# Reshaping a minibinder for glycine cleavage system H protein

The target was bacterial glycine cleavage system H protein.

Target sequence: MEFPKELRYSEEHEWTKTEDGNKVRIGITAFAQDELGDIVFVELPEVGDELTADEPFGSVESVKTVSELYAPVSGKVVEVNTDLDDSPELVNESPYEKAWMVVVELSDSSELEKLMTAEQYEELIKED

Starting binder: SRAAMKRIRYKYRELILEAAERYGDNREKLRAKFEEILRRAAEEGGDDEHMMKALRRLMEILLR

Predicted starting complex, target first:
Amino acid sequence: MEFPKELRYSEEHEWTKTEDGNKVRIGITAFAQDELGDIVFVELPEVGDELTADEPFGSVESVKTVSELYAPVSGKVVEVNTDLDDSPELVNESPYEKAWMVVVELSDSSELEKLMTAEQYEELIKED
Amino acid sequence: SRAAMKRIRYKYRELILEAAERYGDNREKLRAKFEEILRRAAEEGGDDEHMMKALRRLMEILLR
């Protein structure tokens, strides 16, 4: 299982991709979706909502369990992937591409420094 | 409210999982029970599109 090197990762299995305009795209990792199994529902915030790092911002429901999504960074939600309303299985099929969840305009870009590289994240999940 | 709808969705999610455990591989009986659960969920939850879609998808996976 590989983890894109250009992304930054949280201990709660969220990935971040820095984009133009002080924005960060957020989703869950291939490891997270593999552990959850088949996804049946994704609950996301609305455009305009404020996220606070390390606090819940949504949830993912699988056949096995319901898991909260934890914000890797603080900021204002500027985009939400509404394709996941109709096609939650995209989280299993394309976690890094089609199943991005939200785009956030950062309120504190220094929070990115707390996130892990792909190598660090890979080491984290080996300890489990 | 969103909180109330979430509570209803979780209630019926649990009923679906219990039915799958109870009826096991008896697909005809399980389908009949799932249709009953959907009707109750629609009635209690006001036929909320997102809730009903989530419950149907869970049922589809369990019937595979």

Every structure and outcome here was a computational prediction, not a laboratory measurement.

## Helix 1 and the binder's C-terminus

Following R13A, the complex with the target was predicted to be far less stable. On binder helix 1, R13 had hydrogen-bonded to the backbone of target S62 and V63 and rested against target V66. An alanine side chain cannot make such bonds, and the binder could no longer be placed reliably, suggesting that R13 was an anchor. The starting binder remained the running best.

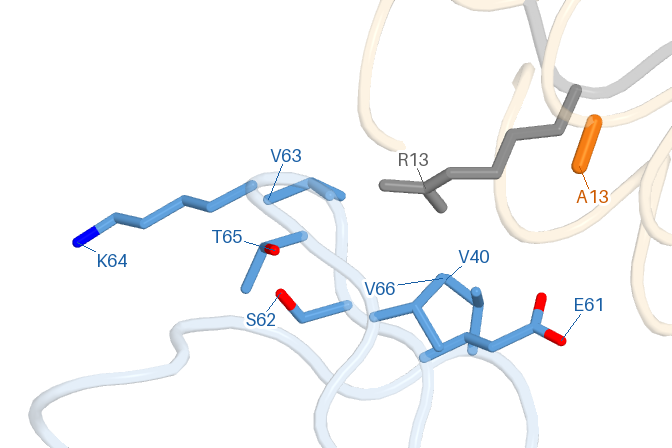
R13A near target S62, V63 and V66, with the old side chain gray, the new one orange and target residues blue. The close-ups each come from a single predicted structure, whose polar contacts are dashed; the discussion ignores those that don't recur across predictions.

Y10L/D48Y seemed to enhance predicted affinity. Y10 on helix 1 had lain against target E61 and V66, which the smaller leucine only grazed. Binder loop position 48 made no lasting target contact before or after. The contacts did not explain the gain, but both replacements were carried forward.

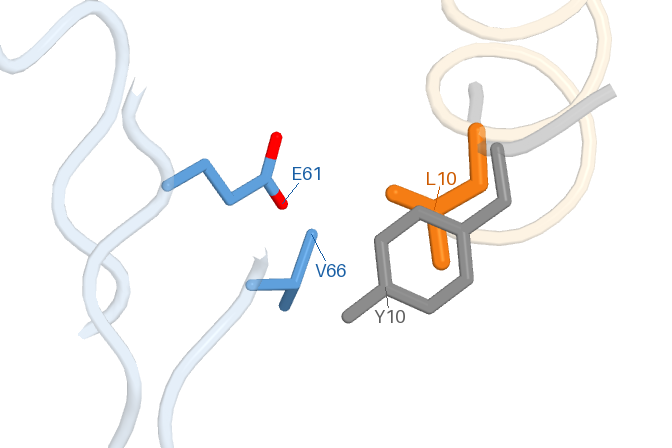
Y10L beside target E61 and V66.

Computed against the running best, R9I/R64K was strongly negative for binding. Isoleucine kept helix 1 against target F41 but lost R9's salt bridge to target E61, while lysine at the C-terminus lost R64's bridge to target D38. Binder R13 picked up E61 and binder M5 reached F41, apparently without compensating. The design was dropped.

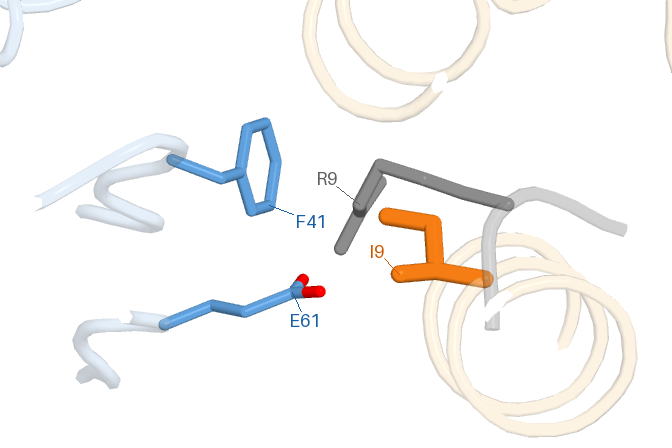
R9I beside target F41 and E61.

In this binder, L10N/R64M sharply reduced predicted binding and was set aside. Asparagine only brushed target E61, at a position already contributing little contact. Uncharged methionine gave up the salt bridge to target D38, a plausible cause, although the two replacements were not separated.

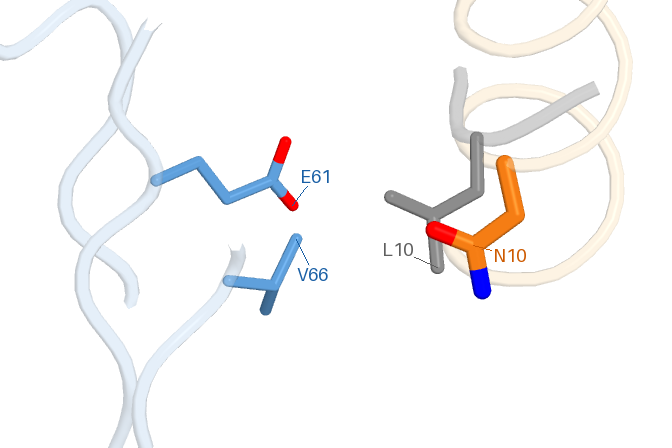
L10N beside target E61 and V66.

## Helix 3 and the target's acidic residues

According to the structural model, M51G/K53E increased binding to the target. On helix 3, G51 lightly touched target F41, whereas M51 had made no steady contact. E53 lost K53's backbone hydrogen bond to target D86. Meanwhile binder R57 left target I39 and E89 and bonded to the backbone of target V40 and D86. That rearrangement may have seated the helix better, and both replacements joined the running best.

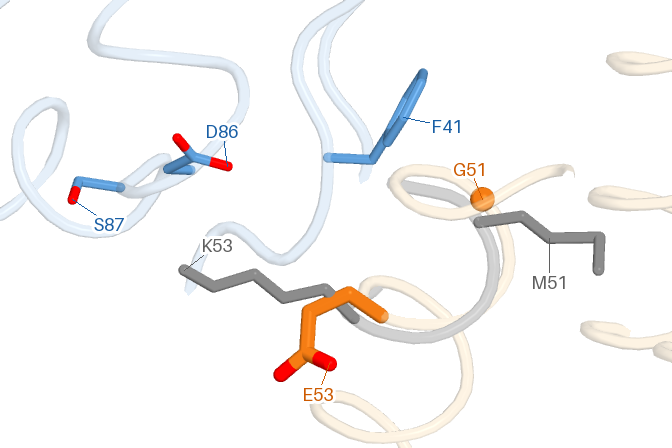
M51G/K53E with target F41, D86 and S87.

The bottom line on K6N/I61N was much poorer predicted binding. On helix 1, K6's salt bridge to target E43 became a hydrogen bond. On helix 3, I61 had met target D38 and V63, but asparagine retained only V63. Losing either the charge or the nonpolar surface could have hurt, and neither replacement was kept.

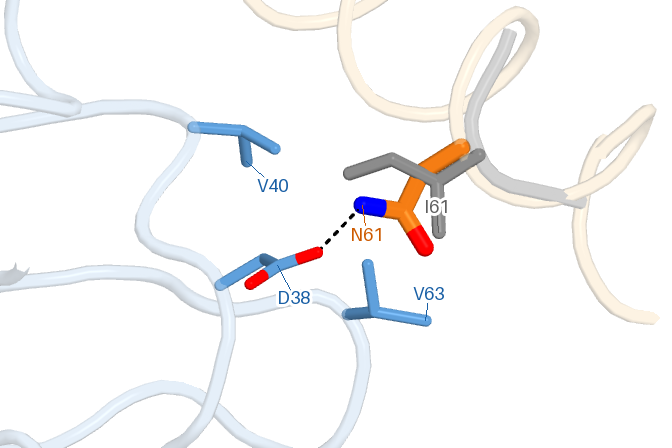
I61N among target D38, V40 and V63.

Following I61E/L62M, the modelled complex was far less stable, with no dependable binding arrangement. Binder L62 had only skimmed target V63, while I61 had sat against both that valine and target D38. A glutamate there would probably be repelled by the aspartate and poorly hydrated beside the valine. The pair was discarded.

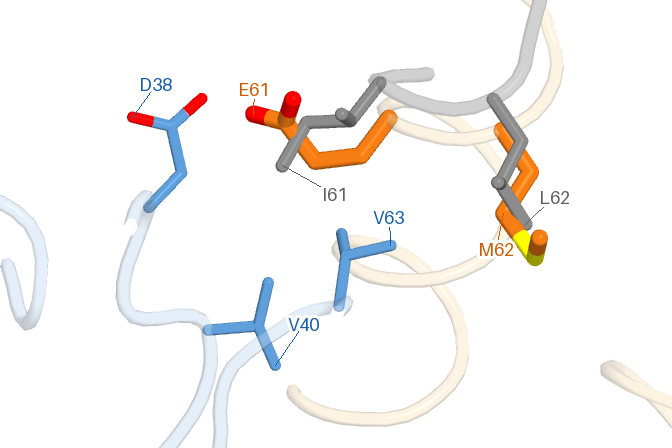
I61E/L62M near target D38, V40 and V63.

## Around target V40 and F41

R9L/G51V seemed to diminish predicted affinity greatly and was not retained. Leucine still touched target F41 and E61, and valine made fuller contact with F41 than glycine had. However, position 9 lost its salt bridge, and binder R2 switched from target E46 to E43. Extra nonpolar contact apparently could not offset these changes.

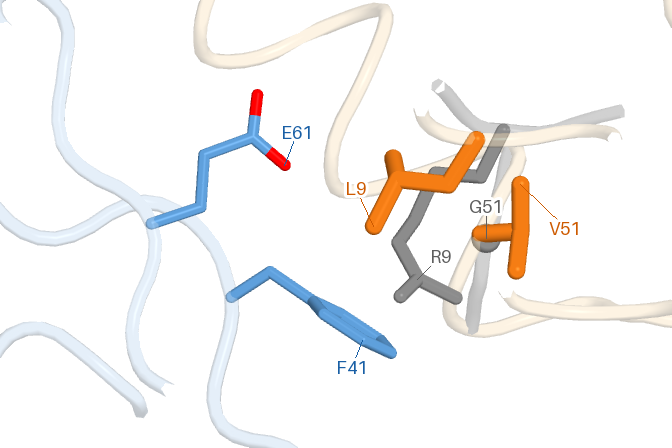
R9L/G51V with target F41 and E61.

Compared with the running best, R57Q was computed to be strongly negative for binding. The shorter, neutral glutamine stayed against target V40 but lost the backbone hydrogen bonds to target V40 and D86, along with contact with target P88. Binder R64 also lost its salt bridge, suggesting that R57 helped position the end of helix 3. Arginine stayed.

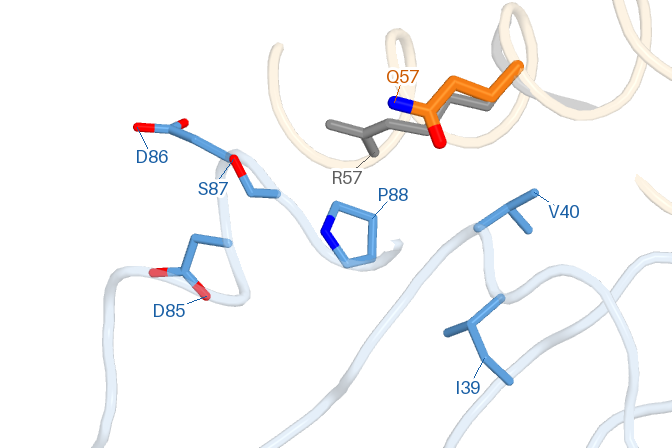
R57Q near target V40, D86 and P88.

In this binder, L10F/A54R severely reduced expected binding, and no trustworthy placement emerged. The small A54 on helix 3 had sat against target F41, where arginine may have been too bulky. Phenylalanine resembled the tyrosine originally tolerated at position 10, making A54R the likelier cause. Neither was adopted.

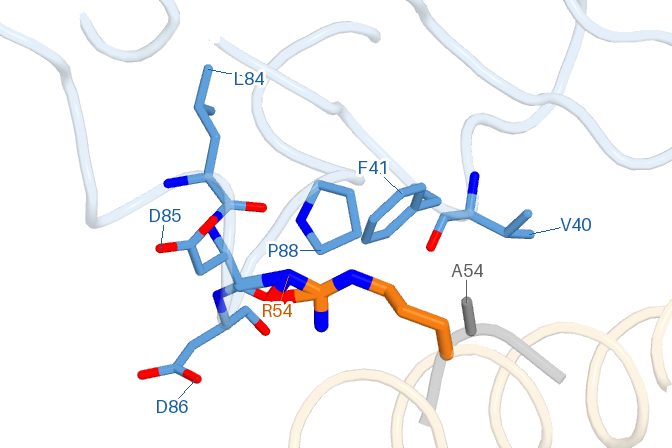
A54R near target V40, F41 and D86.

According to the structural model, H50R increased binding to the target. Histidine on helix 3 had touched target D85 and hydrogen-bonded to target D86. Arginine traded that bond for one to the backbone of target V42, formed a salt bridge with D85 and lay against target F41. Its reach and positive charge appeared to suit this mixed acidic and aromatic surface, and the design became the running best.

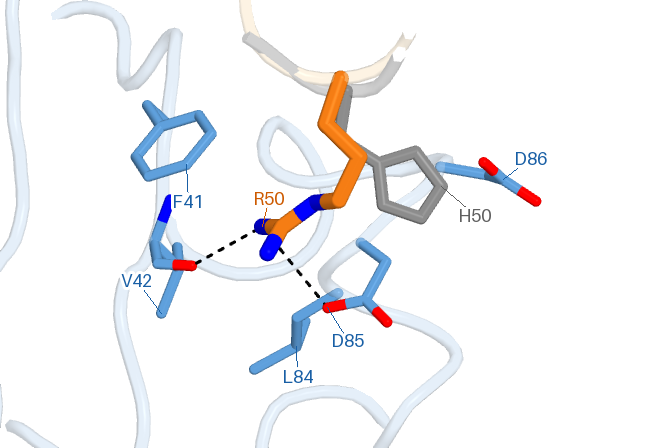
H50R with target F41, V42, D85 and D86.

For R9H/A54I, the bottom line was much poorer modelled binding. Histidine offered target E61 a hydrogen bond in place of a salt bridge. Isoleucine reached target V40 as well as F41, but binder R50 lost its bond to target V42, perhaps because the added bulk shifted helix 3. The running best was unchanged.

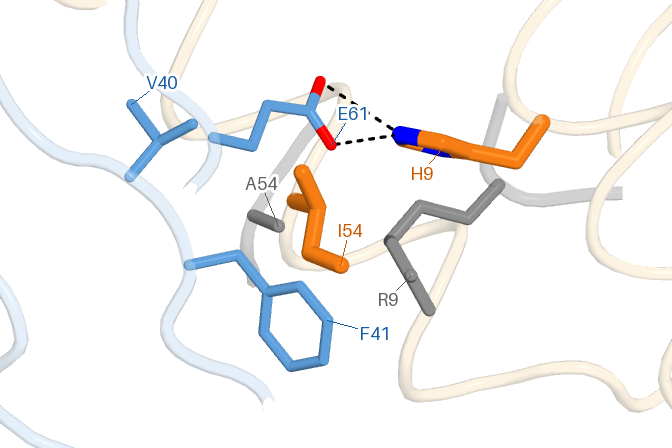
R9H/A54I with target V40, F41 and E61.

## The target's V63 loop and the surrounding charge pairs

Following L58M, the complex was predicted to be about equally stable. Methionine on helix 3 rested against target V63 as leucine had, and binder L62 also settled against that valine. The site seemed to accept either nonpolar side chain, and leucine was retained.

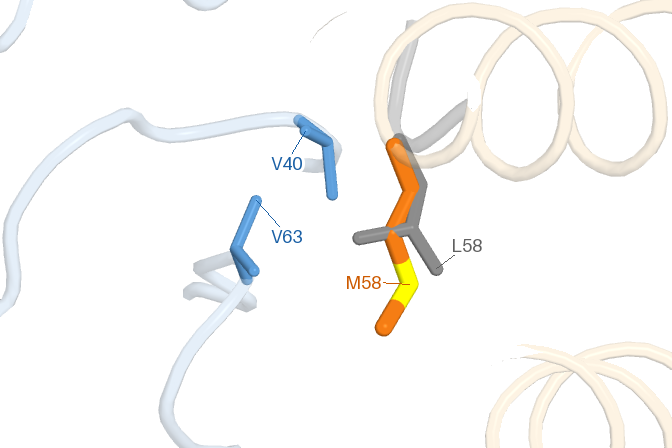
L58M beside target V40 and V63.

R9M/I61M seemed to diminish predicted affinity drastically, leaving the binder's placement uncertain. Methionine could not reproduce R9's salt bridge to target E61, and it may have fitted target D38 and V63 less well than the branched I61. Their separate effects were unknown, and both were dropped.

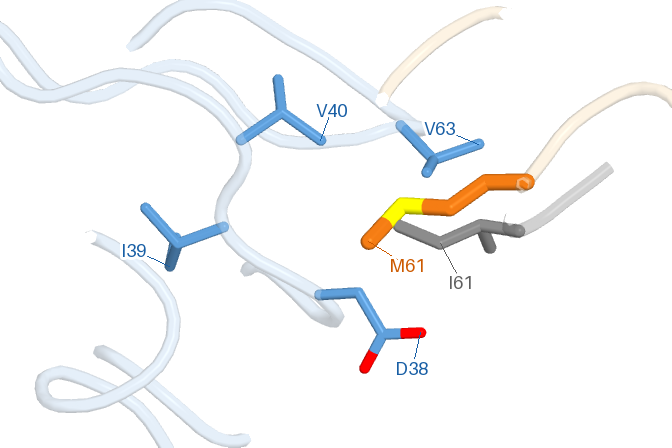
I61M near target D38, V40 and V63.

Computed against the running best, R13K was strongly negative for binding and was rejected. Lysine kept the charge and the backbone hydrogen bond to target S62, but lost the bond to target V63 and the contact with target V66. Together with R13A, this suggested that the loop needed arginine's broad, hydrogen-bonding guanidinium group.

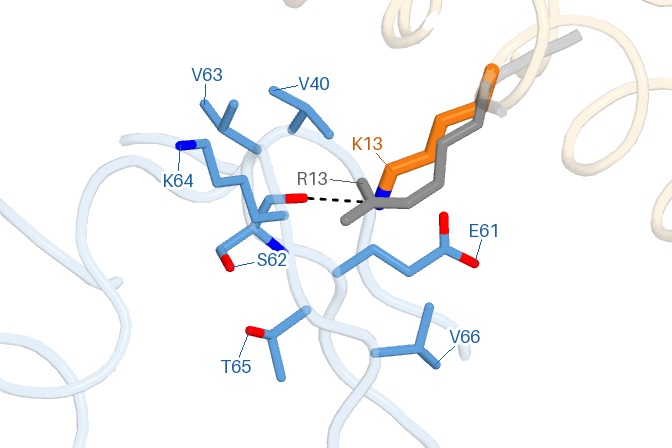
R13K near target S62, V63 and V66.

In this binder, K6P/R50K greatly reduced predicted binding. Proline lost K6's salt bridge to target E43 and may have distorted helix 1. K50 preserved the contacts with target F41 and D85, including the salt bridge, but missed the backbone of target V42. Neither replacement was carried forward.

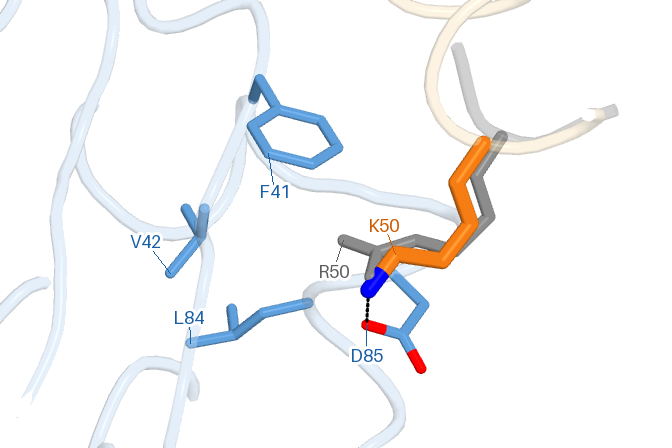
R50K with target F41, V42 and D85.

## The whole interface

The best design overall carried Y10L/D48Y/H50R/M51G/K53E and was predicted to bind far better than the starting binder.

Final sequence: SRAAMKRIRLKYRELILEAAERYGDNREKLRAKFEEILRRAAEEGGDYERGMEALRRLMEILLR

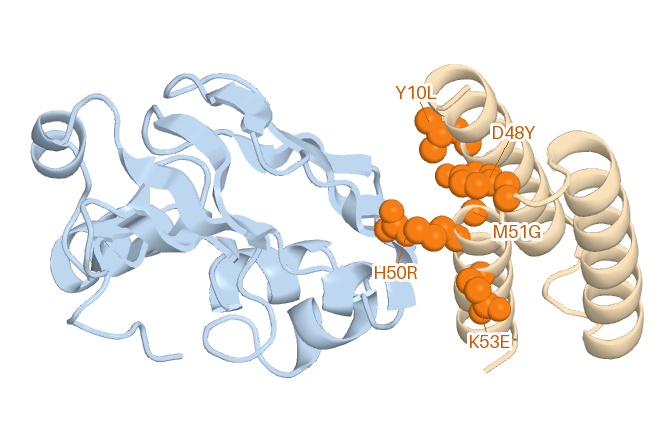
The final complex, with the target pale blue, the binder pale orange and side chains that differ from the start as orange spheres.

The predictions favored arginines that could reach the target's backbone: binder R13 at target S62 and V63, R50 at target V42, and R57 at target V40 and D86. Single replacements supported each. They also favored keeping positive charges opposite the target's acids, with binder K6, R9 and R64 facing target E43, E61 and D38 respectively, although that evidence came from paired replacements. Binder R2 and R50 added salt bridges to target E46 and D85.

Among the nonpolar contacts, the predictions favored a small A54 against target F41, and leucine or methionine at binder position 58 alongside I61 against target V63. Designs fared poorly when they exchanged the interface arginines, even for lysine, or included bulk at position 54, polar side chains at position 61 or proline at position 6.